Reading the interface between a minibinder and a flavodoxin-like protein

The target is a flavodoxin-like fold domain-containing protein from Bacilli, or possibly one domain of it: MNTTVLIGHPYPKSYNYAILERVKEKTNATVINLIEDNFNPAMLSNDLAGFSRGNFADPLVGKYQNILSQTDKLIIITPIWWYGLPAIYKGFLDKVMLKGFSYREESGRLVGTLNNIKETILITTAESPKWYIKYFASNPIRTLRKRVFKDMGLKNVKWVHLGNITKTSDKNRNKFLDYVERIS

The starting design is a 68-residue minibinder: SELERRARRNGDVYNIPASEAALRHLEATRRAMERGDAVEEGPDEASLRLLRRVIATRKRLLAELKRQ

Predicted complex (target, then binder):
């Protein structure tokens, strides 16, 4: 089983990296670290020039597509900022998930093609608890899972969240890390 | 109140079956936090107090909706 982890938190001491270390204790994962790669999240004119044909100007896109094409299990580790993905992760989706790689057009419809990825785990961190995001903040993660990831062919995305990140106890954080290791 | 204003941003507070389903889940979450089973919620005293207030607020909104 080939596991890939996507991470892009700008702060090296973020709890996102503690989660990554626990995943790496369970699996020999390939790590895509968008910060270490100096990935540019902006879609610029050169990136758009071949966009409709699925072409890309950034060689990192080719690297990431190659890694994902060999992936059986995808783990995404991200904070929630402004009830969504941080810009660097959104840029990953914008620039990597191209026609002919993650979807094709068939009779005027988009058909997702990342069928090799059999399991996807979205691991999020935030000050907000999971219940707050779901039932008080209009559940923005649902759209990411049920529309965005589904349209790429990533089905049955599991959402795992650690809320109250700065105030929760060390005991609770360790329980969360144990859970992450079990599902990795 | 501020909690009522924020709760009204969710469309489910205007639909009785949807509001009842959300309340069932929020109550289950509260019980899990009280038991120590809600790891993902990051339990602490303040967070549990907020959840209890949100539940109470949504119950009042549901009762108001049922009276219309």
């Amino acid at each position: 089983m080939n596991t890939t982890v996507l991470i892009g938190h700008p702060y090296p001491k973020s709890y996102n990296y503690a989660i990554l270390e626990r995943v790496k204790e369970k699996t020999n994962a390939t790590v895509i670290n968008l910060i270490e790669d100096n990935f540019n999240p902006a879609m610029l004119s050169n990136d758009l020039a071949g966009f409709s044909r699925g072409n890309f100007a950034d060689p990192l896109v080719g690297k990431y597509q190659n890694i994902l094409s060999q992936t059986d299990k995808l783990i995404i580790i991200t904070p929630i900022w402004w009830y969504g993905l941080p810009a660097i992760y959104k840029g990953f989706l914008d620039k990597v998930m191209l026609k002919g790689f993650s979807y094709r057009e068939e009779s005027g419809r988009l058909v997702g093609t990342l069928n090799n990825i059999k399991e996807t785990i979205l691991i999020t961190t935030a000050e907000s608890p999971k219940w707050y995001i779901k039932y008080f903040a209009s559940n923005p993660i649902r759209t990411l899972r049920k529309r965005v990831f589904k349209d790429m062919g990533l089905k049955n995305v599991k959402w795992v969240h650690l809320g109250n990140i700065t105030k929760t106890s060390d005991k609770n954080r360790n329980k969360f890390l144990d859970y992450v290791e079990r599902i990795s | 109140s501020e909690l009522e204003r924020r709760a009204r941003r969710n469309g489910d507070v205007y639909n009785i079956p949807a509001s009842e389903a959300a309340l069932r889940h929020l109550e289950a979450t509260r019980r899990a936090m009280e038991r120590g089973d809600a790891v993902e919620e990051g339990p602490d005293e303040a967070s549990l107090r907020l959840l209890r207030r949100v539940i109470a607020t949504r119950k009042r909104l549901l009762a108001e909706l049922k009276r219309q």

The target site joins an aromatic helix face (Trp131, Tyr135 and Phe136, flanked by Lys130 and Lys134) to a strand, loop and helix running from Trp159 to Phe176. The binder's three helices meet the aromatic face, and its loop around positions 39 to 44 follows the rest. Residues numbered above 68 are always the target's; all others named here are the binder's.

Every structure and binding outcome here is computed rather than measured. Each candidate is made from the template, the best design so far, and compared with it.

Q: In the binder's loop, Glu40 forms a salt bridge with target Lys130 and hydrogen-bonds to the backbone of His161 and Gly163. Leu51, in helix 3, rests on Trp131. Where does p.Glu40Asp + p.Leu51Ile stand relative to the template?

A: Behind it in predicted binding, with no reliable pose. Aspartate may be too short to reach glutamate's partners, though the branched isoleucine could also be responsible.

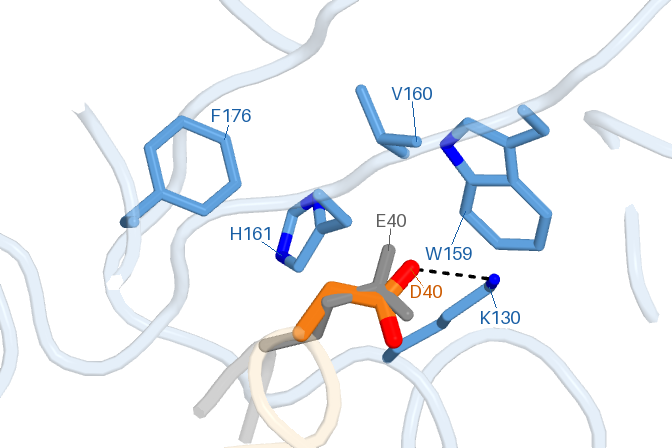
Close-up of p.Glu40Asp near Lys130 and His161, with the old side chain gray, the new one orange and target residues blue. Only one of the repeated predictions is pictured each time, with dashes for its possible hydrogen bonds; the discussion ignores those that don't recur across predictions.

Q: Consider p.Val39Pro + p.Gly42Ala in the same loop. Val39 lies against Lys175 and Phe176 while its backbone bonds to Asn172, and the Gly42 backbone bonds to Asn164. Does the pair raise, lower or preserve binding?

A: It lowers predicted binding, and the binder's placement becomes uncertain. Proline lacks a backbone NH and alanine is less flexible than glycine, so either could disturb the loop's hydrogen bonding.

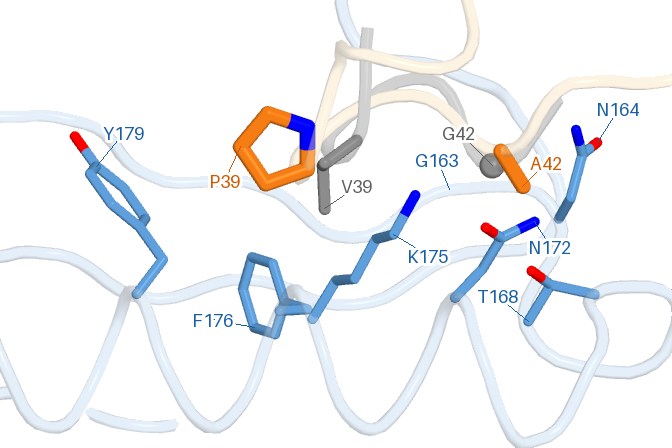
The p.Val39Pro + p.Gly42Ala mutations beside target Asn164, Asn172, Lys175 and Phe176.

Q: Asn10, in the loop after helix 1, touches Phe136, while Glu40 pairs with Lys130. Keep or toss p.Asn10Ser + p.Glu40Tyr?

A: Toss; modelled binding worsens, and no dependable pose emerges. Tyrosine cannot form the salt bridge, a plausible cause that cannot be separated from serine's effect.

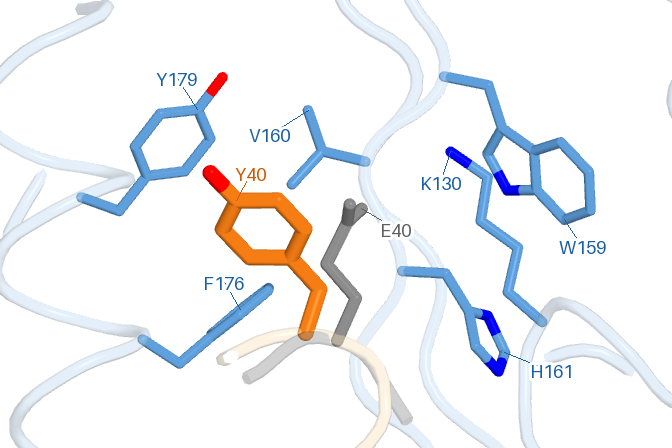
The p.Glu40Tyr mutation near target Lys130, His161 and Phe176.

Q: His25, in helix 2, leans on and hydrogen-bonds to Tyr135. Loop residue Glu41 lies against Lys130 and Trp131, bonding to their backbone. Does p.His25Asp + p.Glu41Gln damage the interface?

A: No, it is predicted to benefit binding and becomes the template. Asp25 retains the Tyr135 contacts and adds a salt bridge to Lys134, Gln41 preserves glutamate's contacts, and binder Leu3 now reaches Phe136. The new charge pair is an appealing explanation, but neither mutation is tested alone.

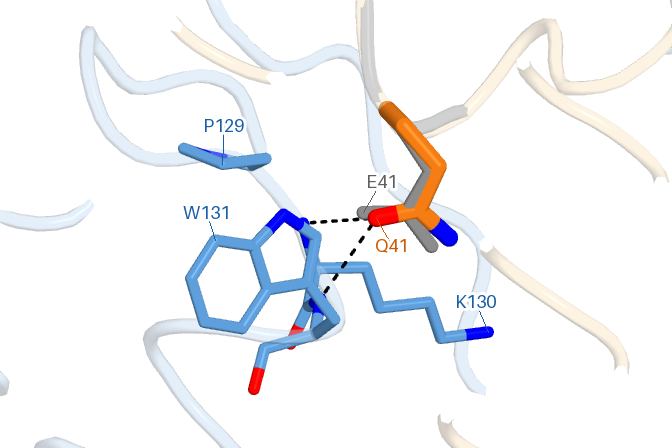
The p.Glu41Gln mutation beside target Pro129, Lys130 and Trp131.

Q: Glu40 still links the loop to Lys130, His161 and Gly163. True or false: p.Glu40Asn strengthens binding.

A: False; predicted binding gets much weaker. Asn40 only grazes those partners, and Gln41 loses its packing against Trp131. This single change suggests that glutamate's charge, reach or both anchor the loop.

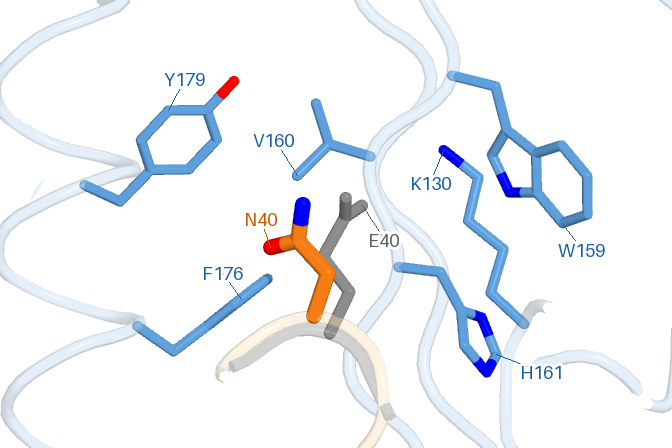
The p.Glu40Asn mutation near target Lys130, Val160 and His161.

Q: Ala22, in helix 2, sits against Tyr135. Where does p.Ala22Tyr stand relative to the template?

A: Far behind in the prediction, without a trustworthy pose. A space that suits a methyl group probably cannot accommodate an aromatic ring.

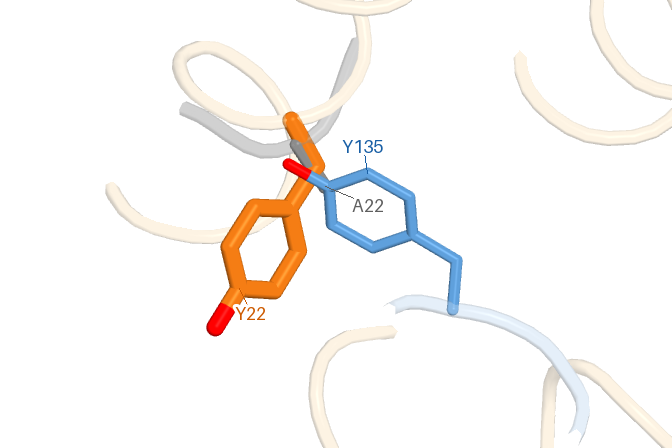
The p.Ala22Tyr mutation beside target Tyr135.

Q: Consider p.Glu40Ser + p.Ser47Met, replacing the partner of Lys130 and a helix 3 serine that skims Pro129 and Trp131. Does binding rise, fall or hold?

A: It is predicted to fall. Met47 settles against Pro129 and Trp131, but Ser40 retains only the backbone bond to Gly163, and Gln41 loses its bond to Lys130. The added packing apparently cannot repay those losses.

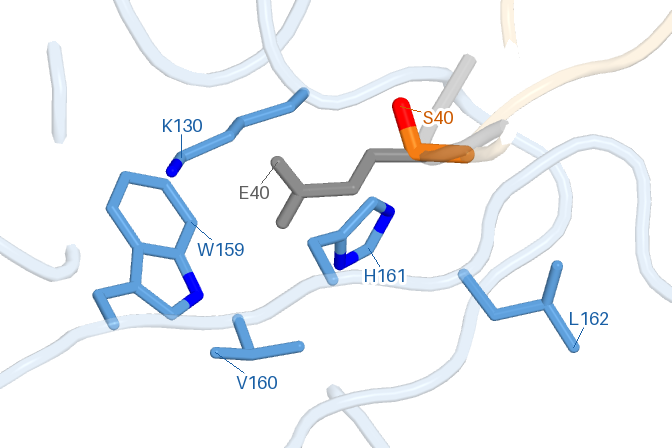
The p.Glu40Ser mutation near target Lys130, His161 and Leu162.

Q: In this template, Asn10 touches Phe136 and hydrogen-bonds to the backbone of Tyr135 and Ser138. Keep or toss p.Asn10Tyr?

A: Either; computed binding is about the same, so the template stays. Tyr10 contacts Phe136 and makes a backbone-to-backbone bond with Ser138, suggesting that asparagine's side-chain bonds are replaceable.

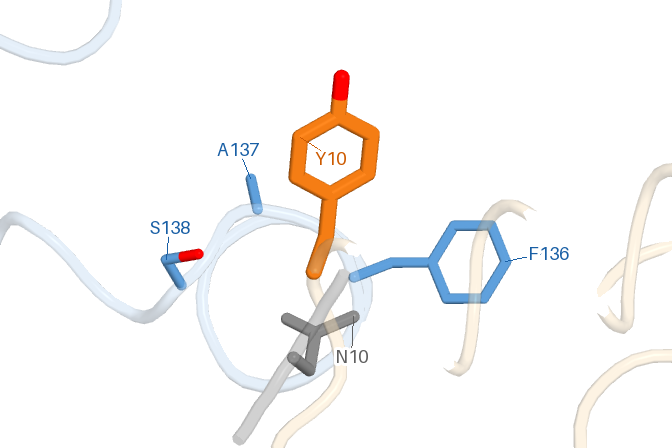
The p.Asn10Tyr mutation near target Phe136, Ala137 and Ser138, with the old binder laid onto the new pose.

Q: Glu40 holds Lys130, His161 and Gly163, and the Gly42 backbone bonds to Asn164. Does p.Glu40Trp + p.Gly42Gln damage the interface?

A: Yes, binding is expected to suffer. Trp40 turns to Phe176 and Tyr179, with a backbone bond to Asn172, while Val39 loses Phe176. Gln42 lies against Asn164 and Thr168 without glycine's hydrogen bond. Bulk seems a poor substitute for the loop's original polar contacts.

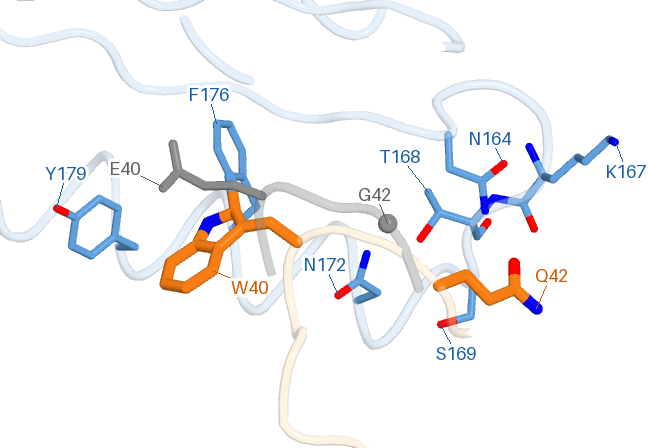
The p.Glu40Trp + p.Gly42Gln mutations among target Asn164, Thr168, Phe176 and Tyr179.

Q: Ala7, in helix 1, now only brushes Phe136, and Ser47 hardly reaches Pro129 and Trp131. True or false: p.Ala7Val + p.Ser47Asp strengthens binding.

A: True; predicted binding improves greatly, making this the template. Val7 packs against Phe136, Asp47 meets Pro129, and binder Asp44 gains a salt bridge with Lys167. Valine may fill a hydrophobic gap, while aspartate may steady the start of helix 3 and the adjoining loop. Their separate contributions are unknown.

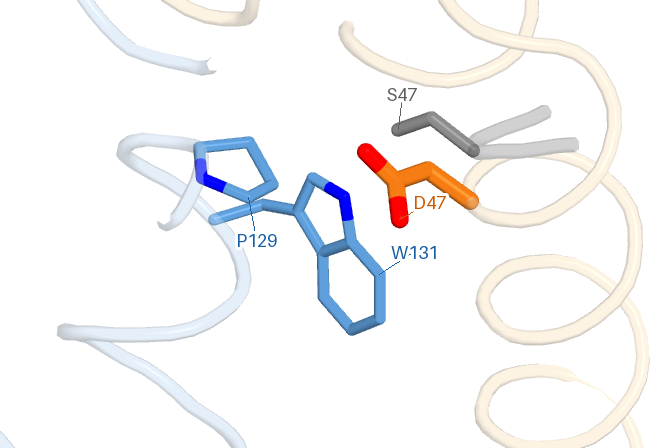
The p.Ser47Asp mutation beside target Pro129 and Trp131.

Q: Asn10 bonds to the backbone of Tyr135 and Ser138, and Gln41 to that of Lys130 and Trp131. Where does p.Asn10Val + p.Gln41Arg stand against the template?

A: Far behind in modelled binding, with no convincing placement. Position 10 has tolerated tyrosine, so suspicion leans toward the long, positive arginine near Lys130, although valine may contribute.

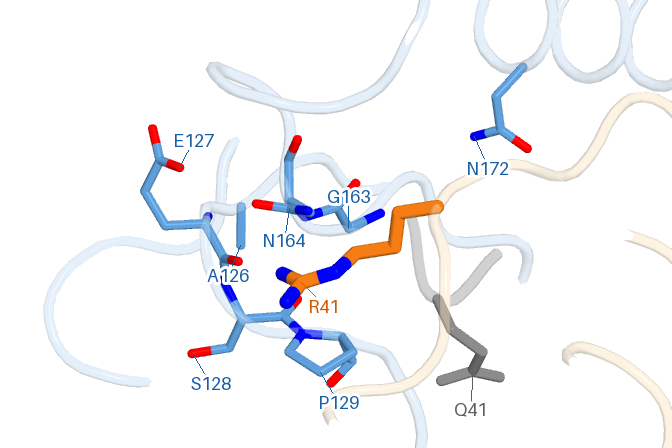
The p.Gln41Arg mutation near target Glu127, Pro129 and Asn164, with the candidate laid onto the earlier design's pose.

Q: Consider p.Pro43Gln, at a loop position that now has only glancing contact with Asn164 and Asn172. Does it raise, lower or preserve binding?

A: It raises predicted binding and is carried into the template. Gln43 is just as peripheral, but the Gly42 backbone gains a bond to Thr168, while Asp44 loses its Lys167 salt bridge. Removing proline's constraint may let the loop settle more favorably.

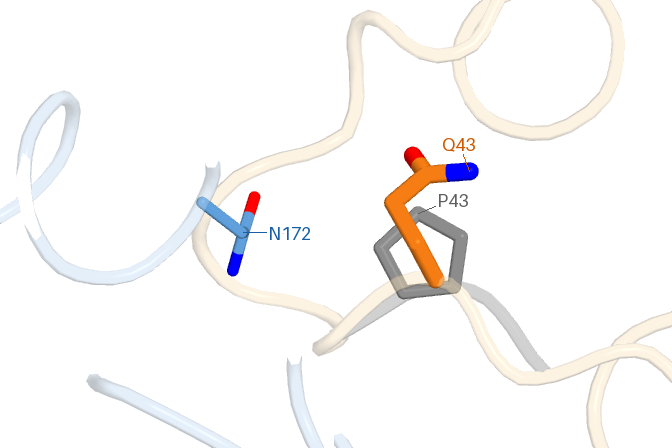
The p.Pro43Gln mutation near target Asn172.

Q: Leu26, in helix 2, covers Trp131 and Tyr135, and Val54, in helix 3, covers Trp131 and Phe136. Keep or toss p.Leu26Phe + p.Val54Met?

A: Toss; predicted binding worsens sharply, leaving the pose unresolved. Both replacements are hydrophobic but larger, so one or both probably crowd the aromatic face.

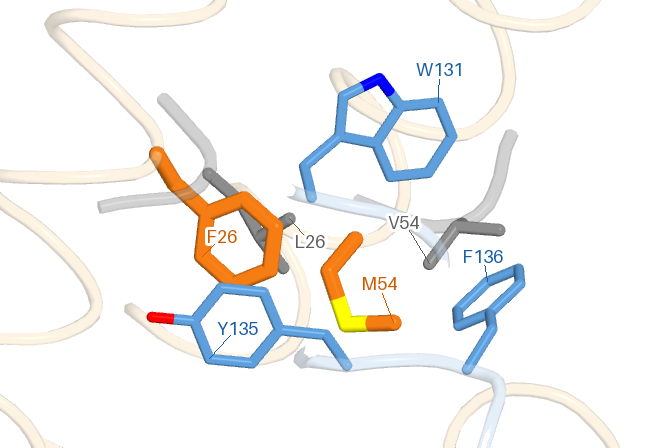
The p.Leu26Phe + p.Val54Met mutations beside target Trp131, Tyr135 and Phe136.

Q: Leu51 rests on Trp131 from helix 3. Does p.Leu51Asn damage the interface?

A: Yes, computed binding suffers badly. Asn51 still contacts Trp131, but Gly42 loses its bonds to Asn164 and Thr168, and Asn164 bonds instead to Gln43, Asp44 and Asp47. A polar amide is probably a costly replacement for leucine against an indole ring.

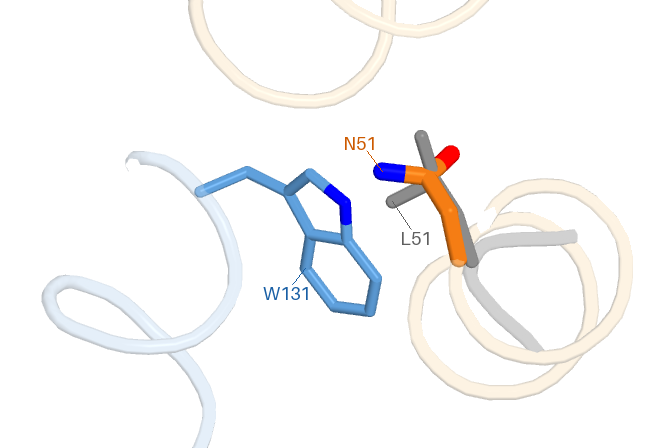
The p.Leu51Asn mutation beside target Trp131.

Q: Met33, in helix 2, scarcely meets Trp131, and Asp47 sits against Pro129. True or false: p.Met33Ile + p.Asp47His strengthens binding.

A: False; modelled binding gets weaker. Both new residues keep similar contacts, yet Gln41 loses its Trp131 packing and Gly42 loses its hydrogen bonds. Either mutation may act indirectly by shifting the loop.

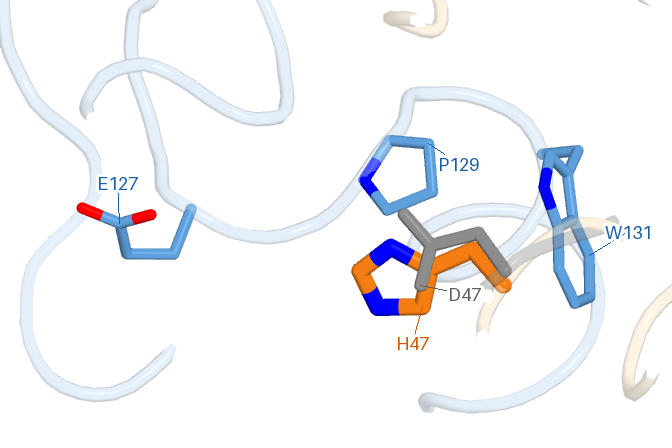
The p.Asp47His mutation near target Glu127, Pro129 and Trp131.

Q: Ala22 contacts Tyr135, while Gln43 just brushes Asn164 and Asn172. Where does p.Ala22Ile + p.Gln43His stand relative to the template?

A: Behind it, by prediction. Ile22 still meets Tyr135, and His43 stays peripheral. Asn10 and Gln41 gain hydrogen bonds, but Val7 loses Phe136 and Gly42 loses its Asn164 bond. Extra bulk at position 22 may displace the binder, consistent with the tyrosine result, though histidine could share the blame.

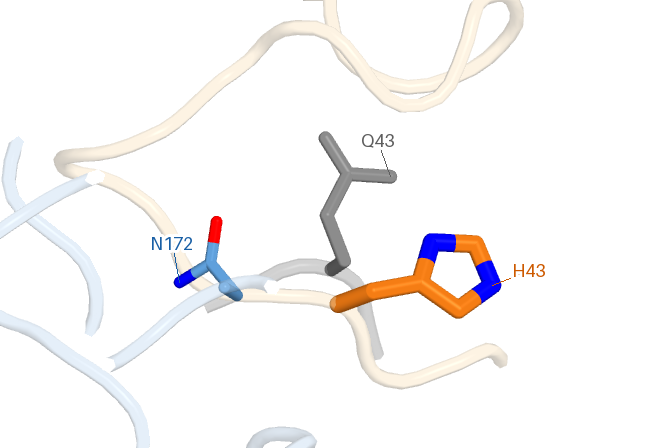
The p.Gln43His mutation near target Asn172.

Q: Consider p.Asp47Asn + p.Arg58Lys in helix 3, where Asp47 contacts Pro129 and Arg58 now only grazes Tyr135. Does binding rise, fall or hold?

A: It is predicted to fall steeply. Asn47 still contacts Pro129, and Lys58 has no consistent target partner. These small contact changes do not explain so large a loss, though the missing charge at position 47 may matter.

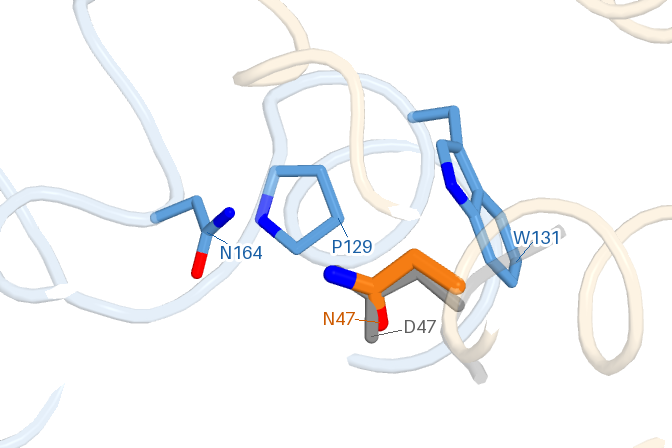
The p.Asp47Asn mutation near target Pro129, Trp131 and Asn164.

The best design carries p.Ala7Val + p.His25Asp + p.Glu41Gln + p.Pro43Gln + p.Ser47Asp and is predicted to bind far better than the start: SELERRVRRNGDVYNIPASEAALRDLEATRRAMERGDAVEQGQDEADLRLLRRVIATRKRLLAELKRQ

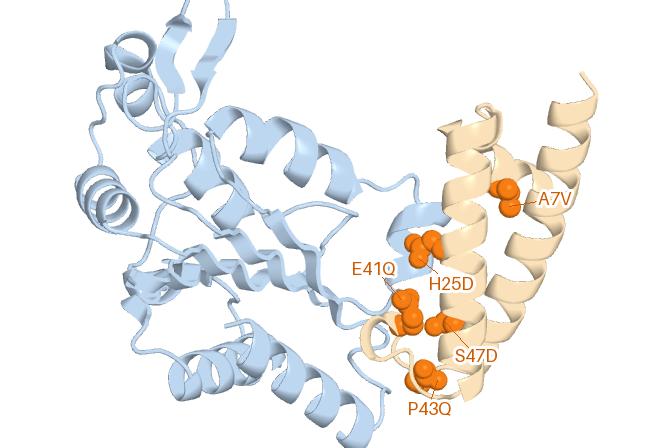
The final complex, with the target pale blue, the binder pale orange and side chains that differ from the start as orange spheres.

Against this target, the predictions favor a close hydrophobic fit around Trp131, Tyr135 and Phe136, supplied by binder Leu3, Val7, Ala22, Leu26, Leu50, Leu51 and Val54. They favor acidic partners for the flanking lysines, with Asp25 facing Lys134 and, most clearly, Glu40 facing Lys130. The preferred loop has Val39 against Phe176, Gln41 bonded to the target backbone, Gly42 bonded to Asn164 and Thr168, and glutamine rather than proline at 43, followed by Asp47 beside Pro129.

The clearest things to avoid, judging by single-mutation predictions, are a shorter, neutral residue at 40, a large ring at 22 and a polar residue at 51. Paired mutations add less certain warnings against other replacements of Glu40, enlarging 26, 42 or 54, proline at 39, arginine at 41 and giving up Asp47.